Scientist: Which surface of the transcriptional regulator LeuO does this antibody Fv cover?

Colleague: Mainly a pair of strands and the turn between them, with parts of nearby helices. All structures and outcomes here are computed, not measured.

Scientist: The target sequence is: MTDLCKLDLNLLKAFVVLLDECNVSRSAQRLSVTQPAMSGILNRLRESFNDPLFVRVQHGMQPTDRAIELGKIARQILTDTPLSTNTPQQAGCLK

The starting antibody, numbered sequentially along each chain, is: VH: EVQLVQSGGGLVQPGRSLRLSCTASGFTYNNLAYSWVRQAPGKGLEWVGFINSKKQSYTTEYAASVKGRFTISRDDSKSIAYLQMNSLKTEDTAVYYCTRSYLYKVYWGQGTLVTVSS VL: DVVMTQSPLSLPVTPGEPASISCRSSQSLLTDDGENALDWYLQKPGQSPQLLIYLASNRASGVPDRFSGSGSGTDFTLKISRVEAEDVGVYYCMQSIDYSSVTFGPGTKVDIK

The two are predicted to dock like this:
């Protein structure tokens, strides 16, 4: 389907948190990581999707149209994946 | 079609209050801030302040020239932003614009004239 | 507070000739991400301002390619390769390096001589 199928589940979860918060500091808090670690995660997501995903604007950050579209797919993947089993592999491209 | 339609304005005496409204329509992504920018007659643009989206906890920032006198608020159920202007001074005379931006597309209202004069 | 200046403040032009506008900030507008938080706006007579250039060098949608932006840090330039009659108006630079304040430059009035 998309490059989402190649992501580590932890990166996919982090992407959804970033979409929920649209804020690096609050995303870092929610994931229990430092702000520099969260910025590193965002950079890895940008490389994986070949898209800025979030852009700096006057009052914070905004998701790109691509990020909004990918977010719908990412949430579906996380819903359909048995994440409660703590599976270490990449999210499945199901469904 | 994306639009910002402003209302309010007019002539008021110094020390009085006035509230401006800005109604947004056609935005497909609704977690956007509103900003206010003013322009005194024959002068340049001056940022007034903004109110952030619900995701950003509706935080506000104001220019030093208006802080403590102006309050920006919004009602997302009506897609309206407000600029409450208290303790108005003659130097507040200007055309007031509301603006919003998404991904470097910047939208401006039509402008509303406020004249503060004895 | 970030102070923005522009030069010149008035720029009479002949159609078909190039024009250049300078903008300076009292502090660096370069973000940690390597982008410059500097935009250019044009306000044509009787109209609301419109975005021309964002992040120092990117043309906004629908802006003709005769407009270009350059610079970094504290020193920025807007160039018009060949001025047309429709380009008259006041050009403003605007900084947004942090979220606590936004500052416009004083404006450069471009008019046909």
């Amino acid at each position: 389907m998309t490059d989402l199928c190649k992501l580590d589940l932890n990166l996919l979860k982090a992407f959804v948190v970033l979409l929920d918060e649209c804020n690096v500091s609050r995303s870092a808090q929610r994931l229990s990581v430092t702000q520099p670690a969260m910025s590193g995660i965002l950079n890895r997501l940008r490389e994986s999707f070949n898209d800025p995903l979030f852009v700096r604007v006057q009052h914070g950050m905004q998701p790109t149209d691509r990020a909004i579209e990918l977010g719908k797919i990412a949430r579906q993947i996380l819903t359909d994946t048995p994440l409660s089993t703590n599976t270490p592999q990449q999210a499945g491209c199901l469904k | 079609e994306v639009q910002l339609v402003q209302s309010g304005g007019g002539l008021v005496q110094p020390g009085r209050s006035l509230r401006l409204s800005c109604t947004a329509s056609g935005f497909t992504y609704n977690n956007l801030a509103y900003s206010w920018v003013r322009q005194a007659p024959g002068k340049g643009l001056e940022w007034v302040g903004f109110i952030n989206s619900k995701k950003q906890s509706y935080t506000t920032e104001y220019a030093a020239s208006v802080k403590g006198r102006f309050t920006i608020s919004r009602d997302d159920s009506k897609s309206i932003a407000y600029l409450q202007m208290n303790s108005l001074k003659t130097e507040d005379t200007a055309v007031y614009y509301c603006t919003r931006s998404y991904l470097y597309k910047v939208y401006w209202g039509q402008g509303t004239l406020v004249t503060v004069s004895s | 507070d970030v102070v923005m200046t522009q030069s010149p403040l008035s720029l009479p032009v002949t159609p078909g000739e190039p024009a250049s506008i300078s903008c300076r900030s009292s502090q660096s507008l370069l973000t940690d991400d390597g982008e410059n938080a500097l935009d250019w706006y044009l306000q044509k007579p009787g109209q609301s301002p419109q975005l021309l250039i964002y992040l120092a060098s990117n043309r906004a949608s629908g802006v003709p390619d005769r407009f270009s932006g350059s610079g970094s840090g504290t020193d920025f330039t807007l160039k018009i390769s060949r001025v047309e009659a429709e380009d008259v108006g006041v050009y403003y630079c605007m900084q947004s390096i942090d979220y606590s304040s936004v500052t416009f430059g004083p404006g450069t009035k471009v008019d046909i001589k």

Heavy Ser101 hydrogen-bonds through its backbone to target Gln62. Does S101F improve the fit?

Colleague: No, predicted binding worsens. The mutant cannot be placed reliably, so its contacts are unknown. A phenyl ring may be too bulky where the backbone approaches so closely.

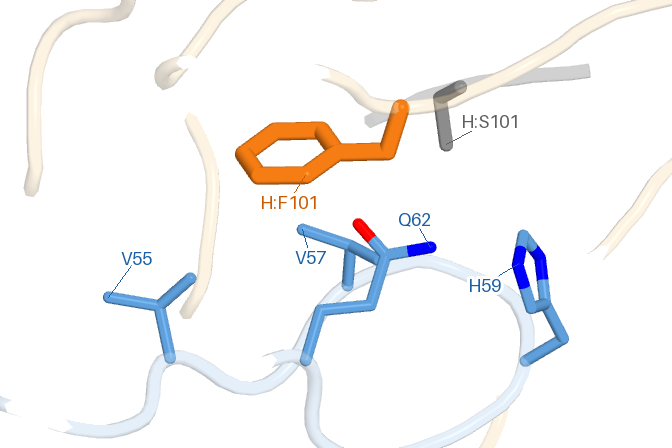
Heavy S101F near target Val55, Val57, His59 and Gln62, with the old side chain gray, the new orange and the target blue. The close-ups each come from a single predicted structure, whose polar contacts are dashed; the text goes by what most predictions agree on, which may be fewer bonds.

Scientist: Take heavy F50G+K55R+Y102P with light Y99F. Heavy Phe50 rests on target His59, heavy Lys55 bonds to target Leu19 and Arg26, and heavy Tyr102 to target Pro63 and Asp65. Light Tyr99 lies against target Arg56, His59 and Gly60. Does binding weaken or strengthen?

Colleague: It weakens greatly in the prediction, with no dependable pose. Losing rings and hydroxyls could be costly, but no single replacement can be blamed.

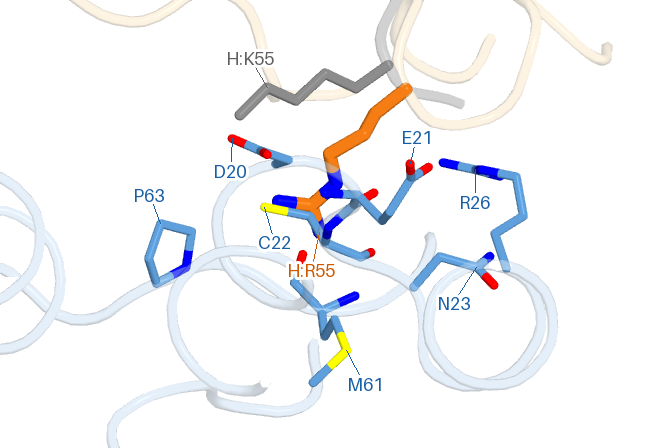
Heavy K55R, overlaid on the earlier pose, near target Glu21, Cys22 and Arg26.

Scientist: Is the interaction likely to be reinforced by heavy K55R alone, replacing the lysine that reaches target Leu19's backbone?

Colleague: No, it is likely undermined, and the pose is uncertain. Arginine keeps the charge, but its broader tip may fit poorly near target Arg26.

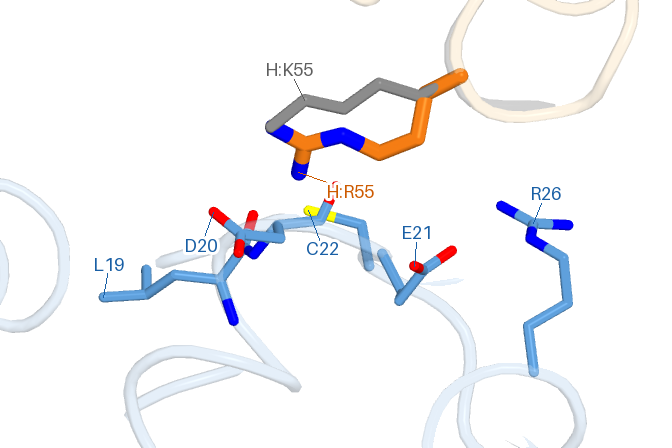
Heavy K55R, overlaid on the earlier pose, near target Leu19, Asp20 and Arg26.

Scientist: Light Thr31 leans on target Arg56. Is the T31S mutant stronger or weaker than the incumbent, our best design so far?

Colleague: Weaker, by prediction. Its placement is unresolved, but serine lacks threonine's methyl group, which may support that arginine.

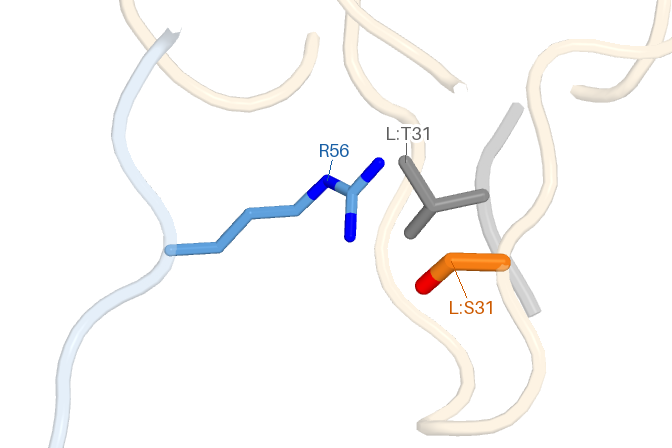
Light T31S beside target Arg56.

Scientist: Heavy Tyr102 hydrogen-bonds to target Asp65 and the backbone of target Pro63. Does Y102Q improve complementarity?

Colleague: No, modelled binding worsens, without a trustworthy pose. Glutamine can form hydrogen bonds too, but perhaps not with tyrosine's reach and geometry.

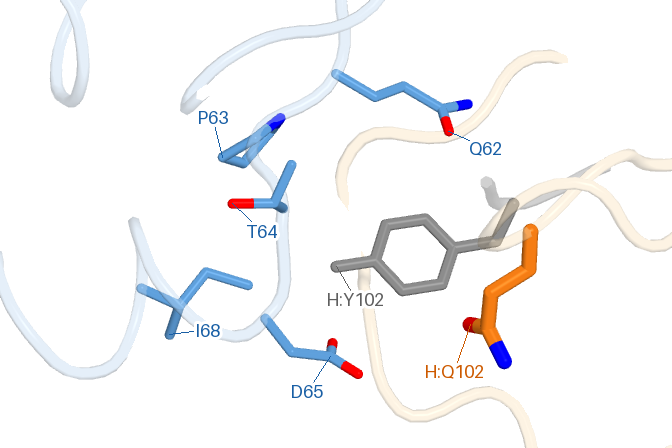
Heavy Y102Q, overlaid on the earlier pose, near target Pro63 and Asp65.

Scientist: Consider heavy Y29L+F50L+Y102T with light A37F. Heavy Tyr29 covers target Pro63 and Ile68, heavy Phe50 and Tyr102 contact as before, and light Ala37 grazes target Arg56. What happens to binding?

Colleague: It is predicted to weaken, and the arrangement is unclear. The heavy chain loses aromatic surface while the light chain gains bulk; either might matter.

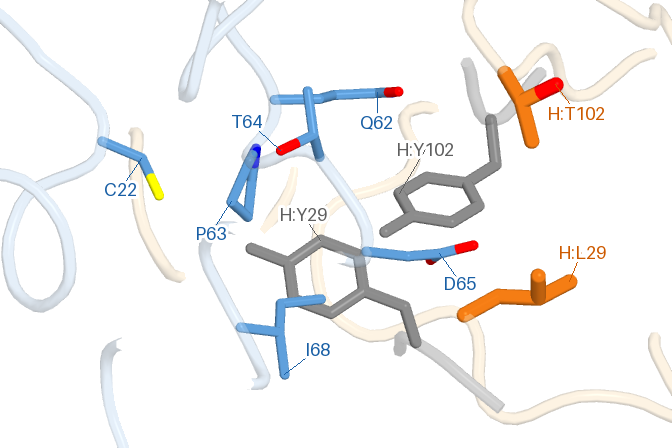
Heavy Y102T+Y29L, overlaid on the earlier pose, near target Pro63, Asp65 and Ile68.

Scientist: Next comes heavy Q56H+Y102N with light S96D+I97V. Heavy Gln56 bonds to target Cys22 and Arg26, and heavy Tyr102 to target Pro63 and Asp65. Both light residues hold target Arg56 through their backbones. Is the interaction reinforced?

Colleague: No, it is likely undermined. With simultaneous replacements and no reliable pose, the cause stays open.

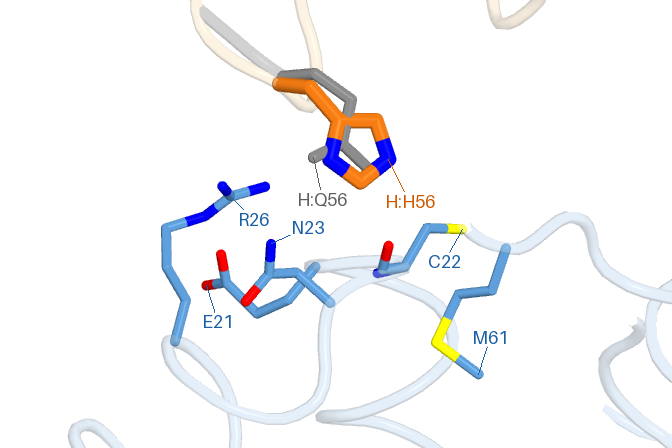
Heavy Q56H, overlaid on the earlier pose, near target Glu21, Cys22 and Arg26.

Scientist: Heavy Lys55 bonds to target Leu19's backbone and, through its own backbone, to target Arg26. How does K55T compare with the incumbent?

Colleague: It is a stronger predicted binder and becomes the incumbent. Threonine keeps the Arg26 bond and gives up Leu19. Heavy Tyr102 gains contact with target Ile68, while heavy Leu103 and Tyr104 ease off target Thr64 and Val55, respectively. A short, neutral side chain may let the loops settle differently.

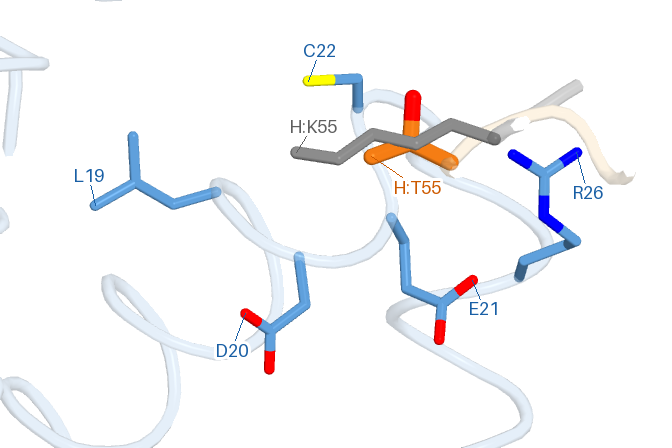
Heavy K55T near target Leu19, Cys22 and Arg26.

Scientist: Heavy Leu32 only brushes target Gln62. Does L32W improve the fit?

Colleague: No, computed binding worsens sharply, and no clear pose emerges. A marginal contact need not mean spare room, and tryptophan may crowd the loop.

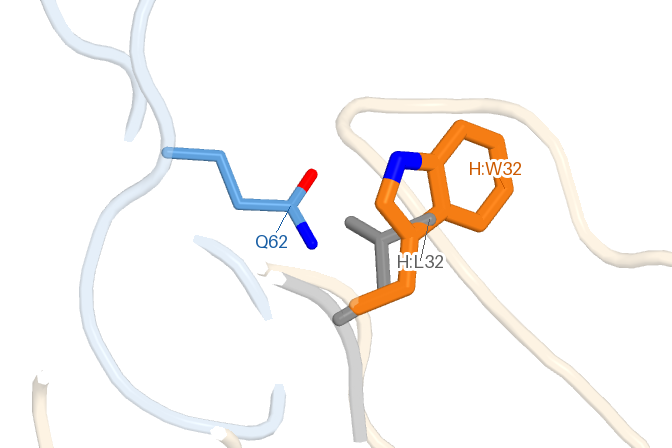
Heavy L32W, overlaid on the earlier pose, beside target Gln62.

Scientist: Heavy Tyr102 now lies against target Gln62 and Ile68 and bonds to target Pro63 and Asp65. Does Y102H weaken or strengthen binding?

Colleague: The prediction is much weaker binding, with uncertain placement. The shorter ring probably cannot span those contacts, which this incumbent seems to need.

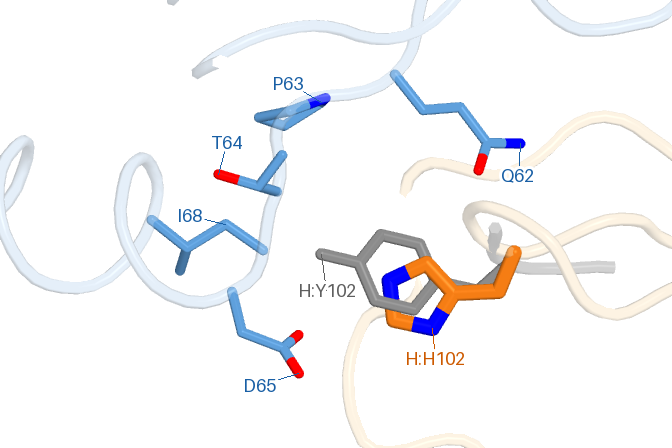
Heavy Y102H near target Gln62, Pro63, Asp65 and Ile68.

Scientist: What about heavy Y29K+S35Y+Y102D with light S96W? Heavy Tyr29 and Tyr102 share the target's Pro63 and Ile68 patch, heavy Ser35 bonds to target His59, and light Ser96 skims target Gln58. Is the interaction reinforced?

Colleague: No, it is likely badly undermined, and the pose is doubtful. Charges replace rings on a partly nonpolar patch, and large rings replace serines, but their effects cannot be separated.

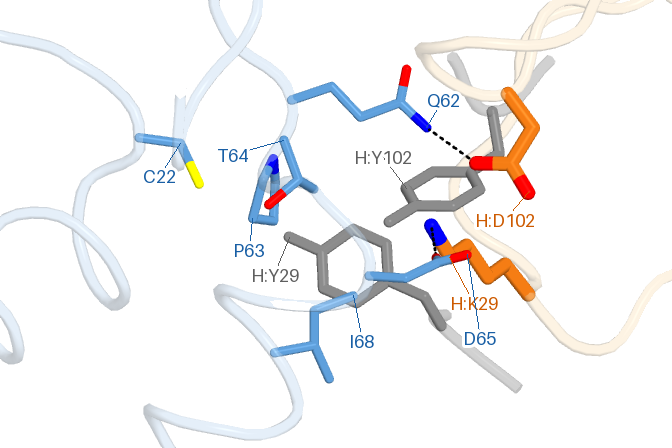
Heavy Y102D+Y29K near target Pro63, Asp65 and Ile68.

Scientist: Is heavy S35D, replacing just that serine bonded to target His59, stronger or weaker than the incumbent?

Colleague: Far stronger in the prediction, so it is carried forward with heavy K55T. Aspartate sits against His59 and hydrogen-bonds to both it and target Gln58. Light Tyr99 gains a backbone bond to His59 and light Val102 meets Gln58, though heavy Ala33 loses its His59 contact. The carboxylate probably anchors the turn by accepting hydrogen bonds from its polar side chains.

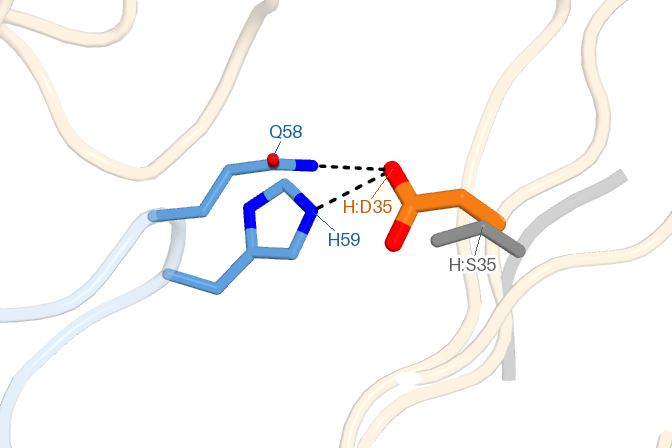
Heavy S35D beside target Gln58 and His59.

Scientist: Heavy Leu32 still grazes target Gln62. Does L32I improve complementarity?

Colleague: No, predicted binding is essentially unchanged, and the incumbent stays. Isoleucine touches Gln62 just as lightly, while heavy Asp35 loses its bond to target Gln58. A similar volume seems tolerated.

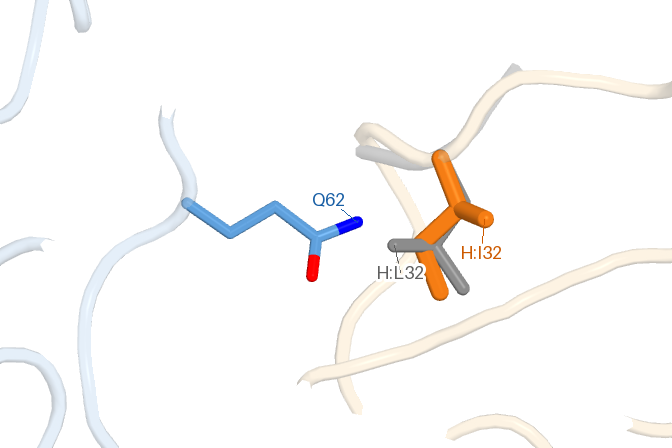
Heavy L32I beside target Gln62.

Scientist: Now take heavy L32I+Q56H+Y102H+Y104H. Besides that leucine, Gln56 bonds to target Glu21 and Arg26, Tyr102 spans target Gln62, Pro63, Asp65 and Ile68, and Tyr104 contacts target Arg56 and Val57. Does binding weaken or strengthen?

Colleague: It is predicted to strengthen, and the whole set enters the incumbent. Heavy His56 rests on target Cys22 and keeps the Arg26 bond, and heavy His104 retains a bond to target Arg56's backbone. Heavy Ile32 and His102 hardly reach target Gln62. Heavy Ser101 bonds to target Gln58 as heavy Asp35 releases it, and heavy Ala33 regains target His59. Other packing on target Val55 and Gln58 is lost.

The contacts do not clearly explain the gain, and no replacement earns individual credit. Heavy Y102H fared badly earlier, so its effect appears to depend on its surroundings, perhaps including Asp35.

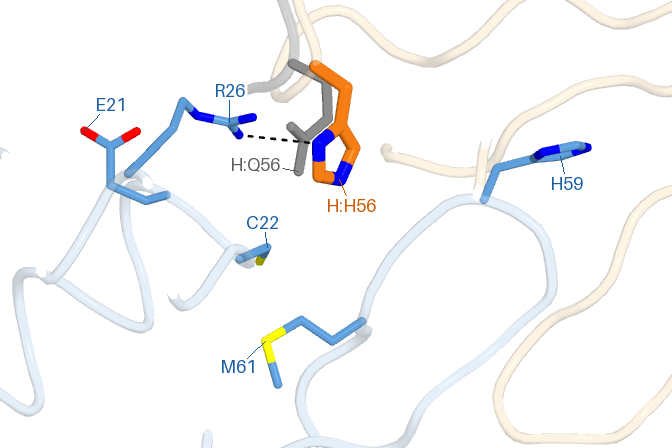
Heavy Q56H near target Glu21, Cys22 and Arg26.

Scientist: Consider heavy H102F with light L55A+S96G+Y99W. Heavy His102 grazes target Gln62, and light Leu55 grazes target Arg56. Light Ser96 holds target Arg56 and Gln58, while light Tyr99 bonds to Arg56 and lines the turn. Is the interaction reinforced?

Colleague: No, it is likely undermined severely. Heavy Phe102 settles against target Gln62 and Ile68, but light Ala55 has no steady contact and light Gly96 loses Gln58. Light Trp99 covers the turn without bonding to Arg56. The bonds from heavy Ser101 to Gln58 and heavy His104 to Arg56 also disappear. Together, those losses may outweigh the added packing.

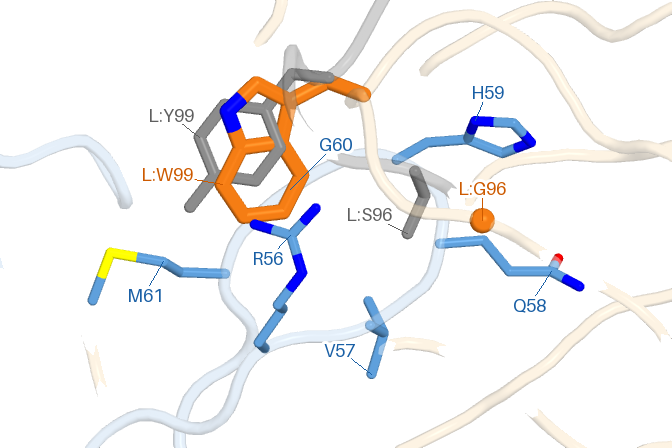
Light Y99W+S96G near target Arg56, Gln58, His59 and Gly60.

Scientist: Heavy Thr55 nestles against target Glu21 and Cys22, with a backbone bond to target Arg26. Is the T55K reversion stronger or weaker?

Colleague: Neither; it is predicted to be about on par, so threonine stays. Lysine bonds to the backbones of target Leu19 and Asp20 and touches Cys22, but the Arg26 bond goes. Heavy Tyr29 meets target Gln62 and light Val102 meets target Gln58, while heavy His104 loses its Arg56 bond. These trades may cancel, suggesting that threonine's earlier advantage depends on context.

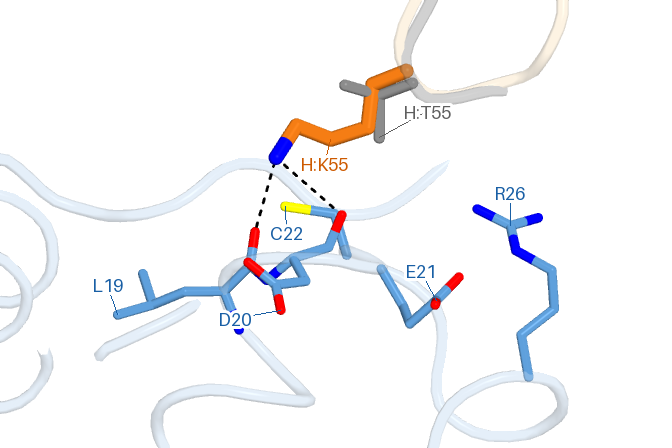
Heavy T55K near target Leu19, Asp20, Cys22 and Arg26.

Scientist: Which design is best overall?

Colleague: Heavy L32I+S35D+K55T+Q56H+Y102H+Y104H with the original light chain. It is predicted to bind far better than the start, with a confidently modelled interface.

Its sequence is: VH: EVQLVQSGGGLVQPGRSLRLSCTASGFTYNNIAYDWVRQAPGKGLEWVGFINSKTHSYTTEYAASVKGRFTISRDDSKSIAYLQMNSLKTEDTAVYYCTRSHLHKVYWGQGTLVTVSS VL: DVVMTQSPLSLPVTPGEPASISCRSSQSLLTDDGENALDWYLQKPGQSPQLLIYLASNRASGVPDRFSGSGSGTDFTLKISRVEAEDVGVYYCMQSIDYSSVTFGPGTKVDIK

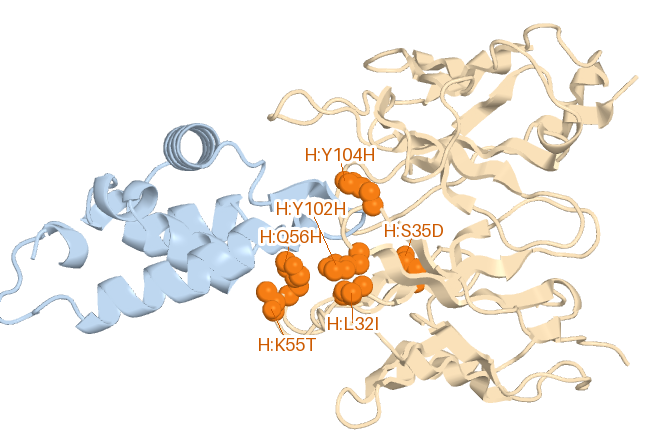
The final complex, target pale blue and binder pale orange, with side chains that differ from the start as orange spheres.

Scientist: So what does this target want from a binder?

Colleague: The predictions favor a close grip on the target stretch from Arg56 to Gln62. Aspartate at heavy 35, facing target His59, gives the clearest gain, with heavy Phe50 alongside. They favor keeping small serine at heavy 101 and threonine at light 31. Light Ser96, Ile97 and Tyr99 also hold target Arg56, though their replacements appear only in combinations.

At the edges, heavy Tyr29 covers target Pro63 and Ile68, while heavy Thr55 and His56 meet target Cys22 and Arg26. Lysine can also serve at heavy 55, but arginine is disfavored. So are bulky rings at heavy 32 and 101, and replacing heavy Tyr102 on its own, since histidine there succeeds only alongside other replacements.